User: The target is plasmid stabilization system protein ParE from Algoriphagus: MRIHFTEEAWNSLDKTTDFYLFELDIPAFIVDKIIRELLKKVQLLVENPYLGQKEPFLSHLGKNHRRIFYMNIKIIYRIEEDELYITDFFDSRQNPSKMKS

The starting nanobody, numbered sequentially along its chain, is: QVQLVETGGGLVQAGGSLRLSCAASGNISSIFRMGWFRQAPGKQRELVAAIFKSGRPAYADSVKGRFTISRDNTKGSVYLQMNSLKPEDTAVYYCAAKSITDTAELTTYWGRGTQVTVSS

Folding the sequences together gives this model.
């Protein structure tokens, strides 16, 4: 199963990383460790694509978006034509009004 | 593989300016973040500024308003404009690039570093 990161996934990872590095002053090597753990979760989805729960907030799109969590980070993804699409890396502490499950 | 080459370091008086350049070459399509770190003697390497895949910049508090990171999309180059330099900015400055592969692996590439010395 191939992994695709959407433009929104890159943008949200950038915002989450910026928040950790510069708002929370988390040392860069710790932020790298967090990113590596997020990527391990993505690798697990390749082997277990239905591991996450359906994302009801996105059900209107009809694309069967699913979610898993690592710490405060929601990883949103979908499966299309036997390929894995990562669509969001959202940390609830950045903007609590965007955290809707 | 990605190779990073820094240029633009040197000696400058306090209040002066320098512009650092970082040229990236090789398989650069997987790079999602580039940035500058610095390391003074006897100190830990610290993040100074980053530029994300979106083009959005971010800065450590110690350099906000004085340093500007930018990207030249046509050359794959990243720049750090350093104004109002202080003696505490004296360090070796390293360009770094973060890559996430299509197998979800994080890789970090480092340049050799360029010395910046700010005299009082």
């Amino acid at each position: 199963m191939r992994i695709h990161f959407t433009e929104e996934a890159w943008n949200s990872l950038d915002k989450t990383t910026d928040f950790y590095l510069f708002e929370l002053d988390i040392p860069a090597f710790i932020v790298d460790k967090i990113i590596r753990e997020l990527l391990k979760k993505v690798q697990l989805l390749v082997e277990n694509p239905y591991l996450g729960q359906k994302e009801p907030f996105l059900s209107h799109l009809g694309k069967n978006h699913r979610r898993i969590f690592y710490m405060n980070i929601k990883i949103i993804y979908r499966i299309e034509e036997d390929e894995l699409y990562i669509t969001d890396f959202f940390d609830s502490r950045q903007n609590p009004s965007k955290m809707k499950s | 593989q990605v190779q990073l080459v820094e240029t633009g370091g040197g000696l400058v008086q306090a209040g002066g300016s320098l512009r650092l350049s970082c040229a990236a070459s090789g398989n650069i399509s997987s790079i999602f973040r580039m940035g500058w770190f610095r390391q003074a003697p006897g100190k830990q390497r610290e993040l100074v500024a980053a530029i994300f895949k979106s083009g959005r910049p971010a800065y450590a508090d110690s350099v906000k308003g004085r340093f500007t990171i930018s990207r030249d999309n046509t050359k794959g180059s990243v720049y750090l404009q350093m104004n109002s330099l202080k003696p505490e900015d004296t360090a070796v400055y390293y360009c770094a690039a973060k890559s996430i592969t299509d197998t979800a692996e994080l890789t970090t590439y480092w340049g050799r570093g360029t010395q910046v010395t700010v005299s009082s």

Every structure and outcome here comes from prediction rather than measurement.

Is binding lost with p.Ala58Gly + p.Thr103Ser?

Advisor: No, a gain is predicted, and this design becomes the incumbent. Without its methyl, CDR2 position 58 only grazes target Phe22, while binder Phe52 now meets that ring, perhaps because CDR2 can settle differently. In CDR3, Ser103 keeps the backbone hydrogen bond to target Gln43, though binder Ala104 loses target Val42. Neither edit can be credited alone.

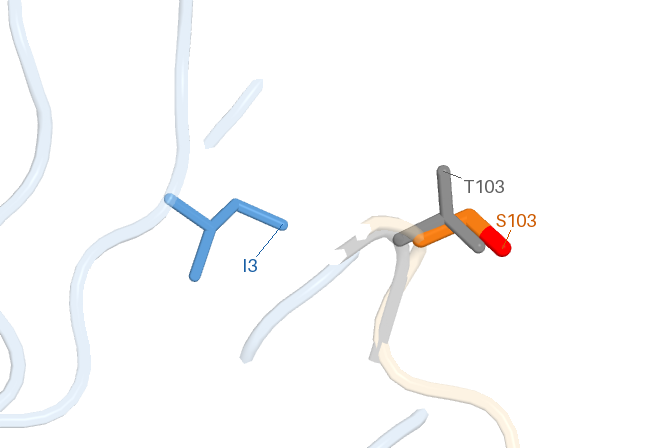
p.Thr103Ser, with the old side chain gray, the new one orange and target Ile3 blue. Each close-up shows one of several predicted models, with close polar atoms joined by dashes; only those that persist from model to model count as bonds in the text.

User: Can you tell me whether p.Gly58Tyr + p.Ile100Met damages the interface?

Advisor: Yes, predicted binding suffers greatly. The binder cannot be placed reliably, so its new contacts are unknown. Ile100 sits against target Phe5, Trp10 and Leu39; flexible methionine may fit that hydrophobic patch poorly, or tyrosine may crowd target Phe22.

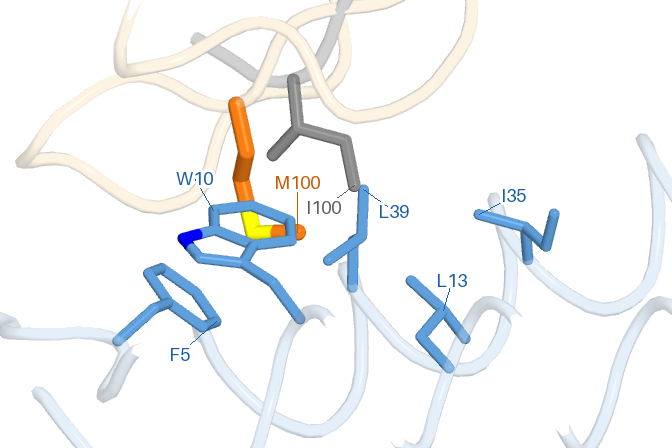
p.Ile100Met with target Phe5, Trp10 and Leu39.

User: p.Ser54Pro + p.Asp102Leu: keep or toss, binding-wise?

Advisor: Toss; predicted binding worsens sharply, and no dependable complex emerges. Ser54 hydrogen-bonds to target Asp14 through backbone and side chain, and proline has neither an amide hydrogen nor a hydroxyl to offer. Asp102 only skims target Ile3, making proline the likelier, though unproven, cause.

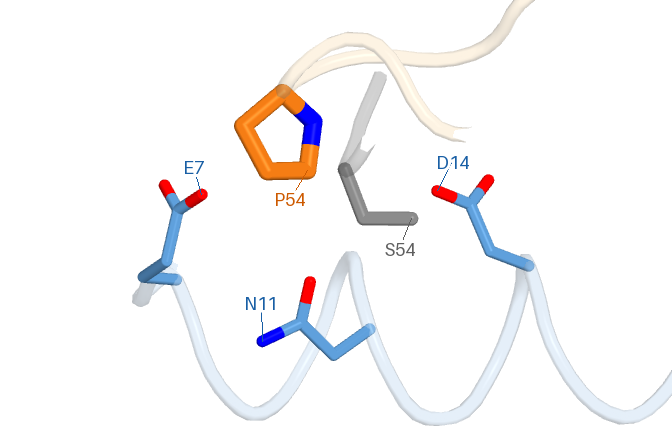
p.Ser54Pro with target Glu7, Asn11 and Asp14.

User: Is binding lost with p.Gly58Phe + p.Leu106Tyr?

Advisor: Yes, modelled binding declines steeply. Phe58 rests against target Phe22, while Tyr106 retains leucine's contacts with target Asp32, Ile35 and Arg36, reaches Leu39 and adds hydrogen bonds. However, binder framework residue Phe37 loses target Ala28, and binder Leu47 loses target Leu21 and Phe22. The larger rings may lever the framework away.

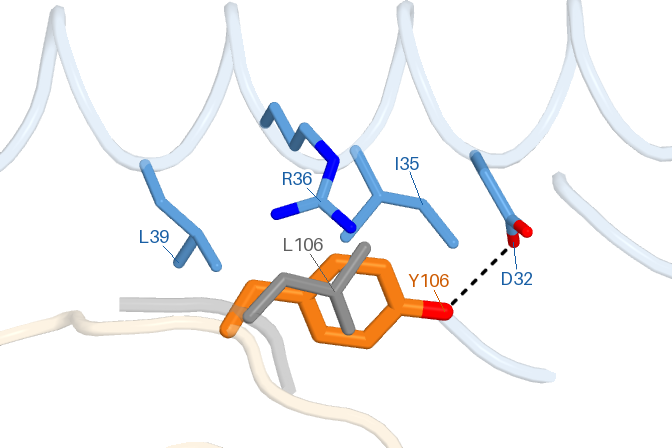
p.Leu106Tyr with target Asp32, Ile35, Arg36 and Leu39.

User: Can you say whether p.Tyr59Glu + p.Leu106Arg damages the interface?

Advisor: Yes, binding is expected to suffer badly, with no trustworthy arrangement of the complex. Arginine replaces a leucine lying against target Ile35 and Arg36, plausibly trading hydrophobic packing for charge repulsion. Tyr59 only brushes target Phe22, but glutamate there could also contribute.

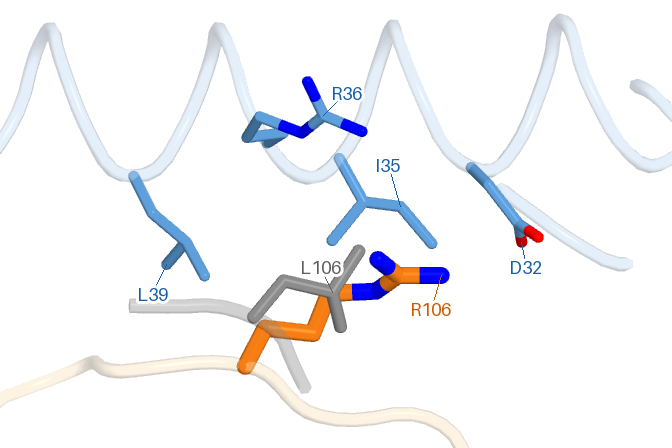
p.Leu106Arg with target Asp32, Ile35 and Arg36.

User: p.Arg33Leu + p.Ser103Thr: keep or toss?

Advisor: Either; predicted binding is about the same, so the incumbent stays. In CDR1, leucine gives up arginine's salt bridge to target Asp32 and hydrogen bond to target Thr17. Thr103 keeps the backbone bond to target Gln43, and binder Ala104 regains target Val42. Arginine's polar contacts seem dispensable, or their loss is offset.

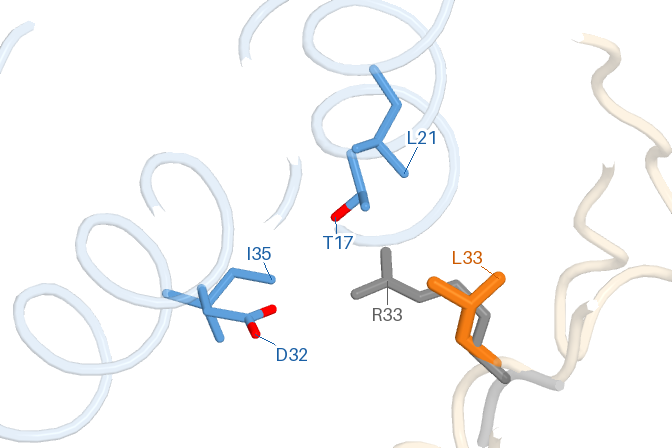
p.Arg33Leu with target Thr17, Leu21 and Asp32.

User: Is binding lost with p.Arg33Phe + p.Arg56Val?

Advisor: No, it is predicted to be preserved, and the incumbent stands. The salt bridges to target Asp32 and Asp18 disappear: Phe33 just grazes target Leu21, and Val56 has no lasting partner. Binder Ala104 picks up target Val42, and binder Leu106 gains a backbone hydrogen bond to target Arg36. These may compensate, and exposed salt bridges often add little because water competes for the charges.

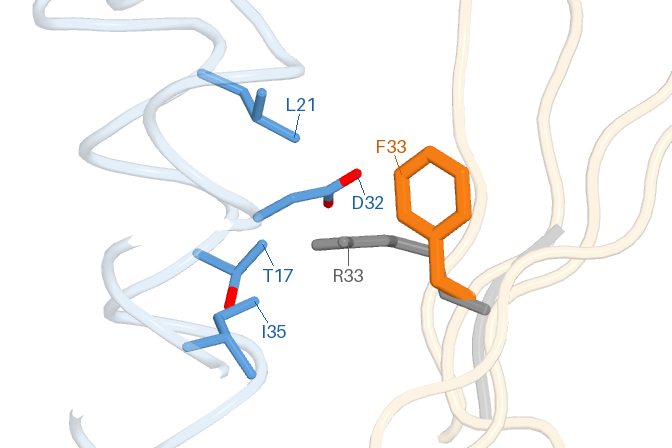
p.Arg33Phe with target Thr17, Leu21 and Asp32.

User: Can you tell me whether p.Arg33Leu + p.Ser103Pro damages the interface?

Advisor: Yes, predicted binding suffers. Leu33 again forfeits arginine's polar contacts. Pro103 retains the backbone bond to target Gln43, while binder Ala104 gains target Phe5 and binder Leu106 loses target Asp32. Since Leu33 is tolerated alongside Thr103, the difference points to proline, which may constrain CDR3 unfavorably.

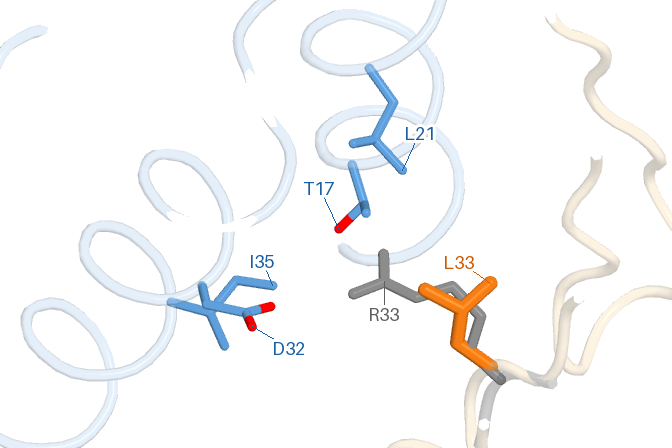
p.Arg33Leu with target Thr17, Asp32 and Ile35.

User: p.Phe32Trp + p.Thr101Ser: keep or toss?

Advisor: Keep; predicted binding improves, making this the incumbent. Binder Phe32 contacts only target Trp10, whereas tryptophan spans target Trp10, Leu13, Thr17 and Ile35 and hydrogen-bonds to Asp14. Its broader ring and indole NH suit a hydrophobic patch with an acidic edge. Ser101 merely brushes target Phe5, and binder Arg33 loses its bond to target Thr17. Tryptophan is the likelier contributor, though it is not tested alone.

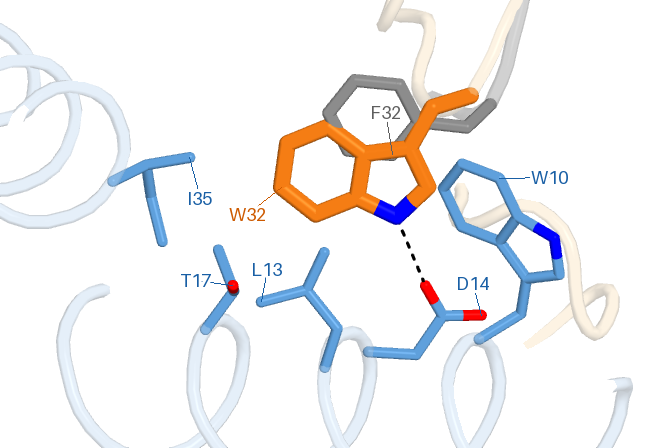
p.Phe32Trp with target Trp10, Leu13, Asp14, Thr17 and Ile35.

User: Is binding lost with p.Ala50Tyr + p.Leu106Asn?

Advisor: Yes, computed binding falls sharply, and the binder's placement becomes uncertain. Ala50 already touches target Phe22, so tyrosine may not fit. Polar asparagine is also a poor substitute for leucine against target Ile35 and Arg36. Either edit could be responsible.

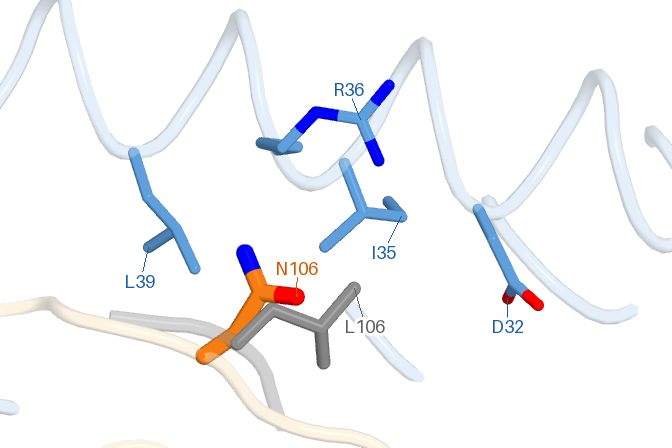
p.Leu106Asn with target Asp32, Ile35 and Arg36.

User: Can you say whether p.Arg33Ala + p.Lys98Trp damages the interface?

Advisor: No, it is predicted to benefit binding, and this becomes the incumbent. Both old side chains form salt bridges with target Asp32. Now Ala33 makes no steady contact, and Trp98 hydrogen-bonds to that aspartate. Binder Thr108 gains hydrogen bonds to target Asp32 and Arg36, and binder Leu106 a backbone bond to that arginine, although binder Ser103 loses its bond to target Gln43. Shrinking position 33 may make room for the indole and let CDR3 resettle.

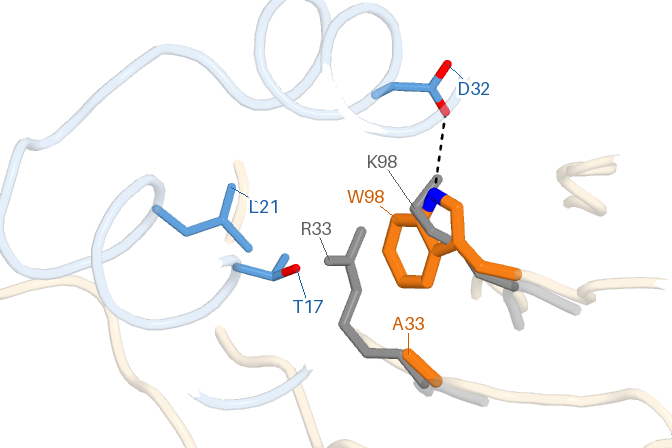
p.Arg33Ala + p.Lys98Trp with target Thr17, Leu21 and Asp32.

User: p.Tyr59Phe + p.Thr108Lys: keep or toss?

Advisor: Either; modelled binding is essentially unaffected, so the incumbent remains. Lys108 exchanges threonine's hydrogen bonds to target Asp32 and Arg36 for packing and a salt bridge with that aspartate, apparently an even trade. Position 59 skims target Phe22 with or without its hydroxyl.

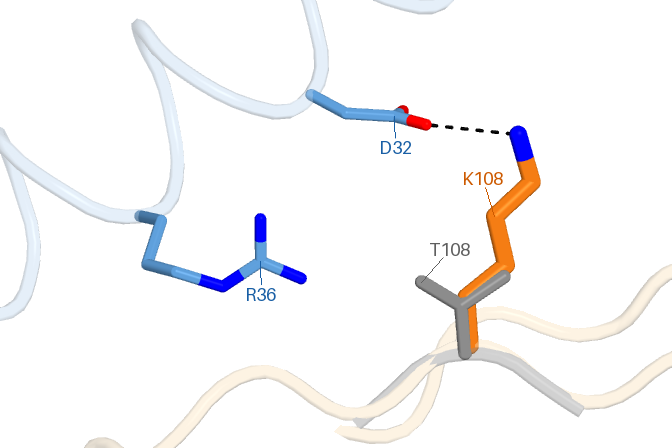
p.Thr108Lys with target Asp32 and Arg36.

User: Is binding lost with p.Ala104Leu + p.Thr107Leu?

Advisor: Yes, predicted binding declines. Leu104 lies against target Phe5, Val42 and Gln43 but lacks alanine's contact with target Leu39 and backbone bond to Gln43. Leu107 loses threonine's faint touch on target Arg36, and binder Thr108 loses its bond to that residue. Added bulk may push the loop off the helix.

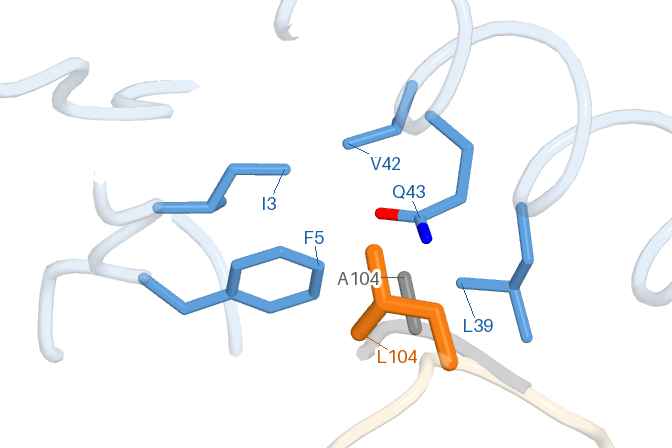
p.Ala104Leu with target Phe5, Leu39, Val42 and Gln43.

User: Can you tell me whether p.Arg56Lys + p.Ser103Ala damages the interface?

Advisor: No, binding is expected to hold, and the incumbent is unchanged. Lys56 preserves the salt bridge to target Asp18, while shedding both the packing and the possible repulsion between arginine and target Lys15. Position 103 stays in marginal contact with target Ile3 and Gln43.

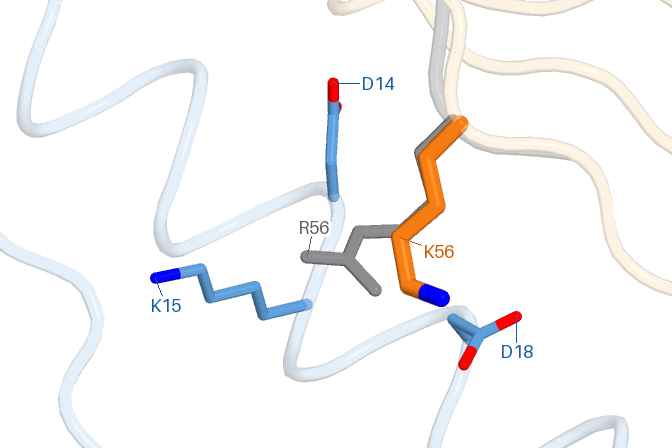
p.Arg56Lys with target Asp14, Lys15 and Asp18.

User: p.Gly58Asn + p.Thr108Ile: keep or toss?

Advisor: Toss; predicted binding worsens greatly. Asn58 presses against target Phe22, while binder Ala50 loses that ring and binder Lys53 loses its backbone bond to target Asp14, suggesting that CDR2 is displaced. Ile108 touches target Asp32 but has no hydroxyl to maintain threonine's hydrogen bonds. Both edits may contribute.

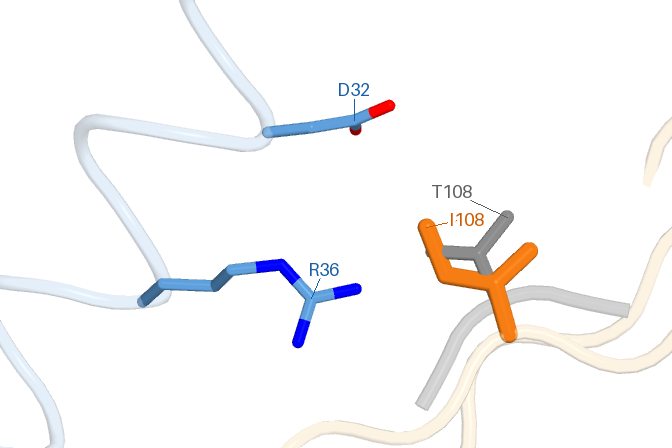
p.Thr108Ile with target Asp32 and Arg36.

User: Is binding lost with p.Pro57Asp + p.Tyr59Gln?

Advisor: No, it is preserved in the prediction, and the incumbent stays. Before and after, position 57 only grazes target Asp18 and position 59 target Phe22, so both seem peripheral enough to accept these polar side chains.

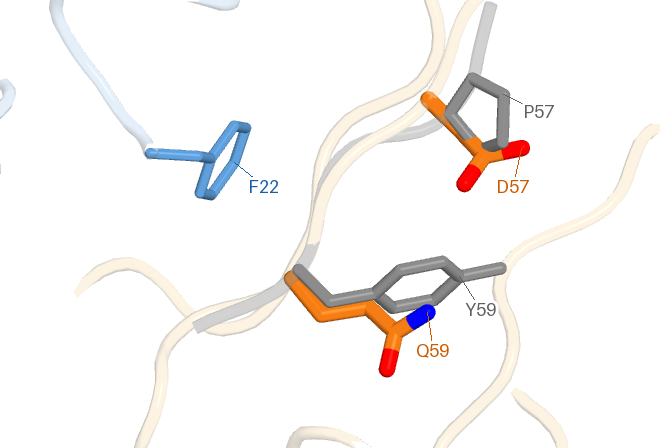
p.Pro57Asp + p.Tyr59Gln with target Phe22.

User: Which design is best overall?

Advisor: The incumbent, carrying p.Phe32Trp + p.Arg33Ala + p.Ala58Gly + p.Lys98Trp + p.Thr101Ser + p.Thr103Ser. It is predicted to bind far better than the starting nanobody, with a confidently modelled interface.

Its sequence is: QVQLVETGGGLVQAGGSLRLSCAASGNISSIWAMGWFRQAPGKQRELVAAIFKSGRPGYADSVKGRFTISRDNTKGSVYLQMNSLKPEDTAVYYCAAWSISDSAELTTYWGRGTQVTVSS

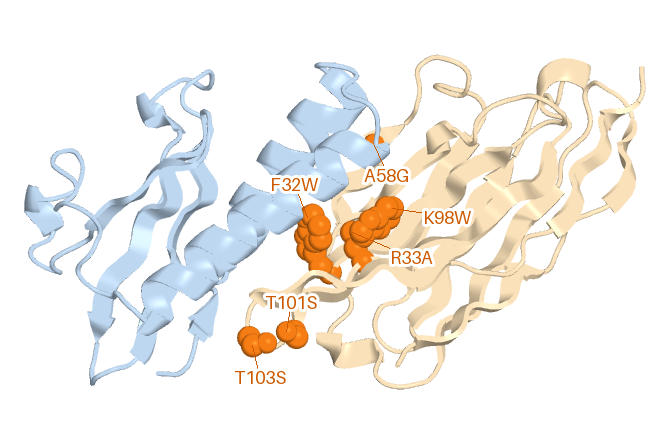
The whole final complex, with the target pale blue, the binder pale orange and side chains that differ from the start as orange spheres.

User: What does this target want from a binder?

Advisor: The predictions favor hydrophobic cover for its helices: binder Trp32 across target Trp10, Leu13, Thr17 and Ile35; binder Ile100 against target Trp10 and Leu39; a small Ala104 beside target Leu39 and Val42; and an aliphatic Leu106 along target Ile35 and Arg36. The binder's framework matters too, with Phe37 on target Ala28 and Leu47 on target Leu21 and Phe22.

They also favor hydrogen-bond donors facing the acidic residues: binder Trp32, Ser54 and the CDR2 backbone for target Asp14, and binder Trp98 and Thr108 for target Asp32. Salt bridges appear replaceable, and binder positions 33, 56, 57 and 59 tolerate some variety.

Near target Phe22, the favored binder residues are small: Gly58 and Ala50. The changes to avoid are bulk at those positions or 104, proline at 54 or 103, and tyrosine, arginine or asparagine at 106. These warnings come from paired edits, so the blame on any single residue is mostly inferred.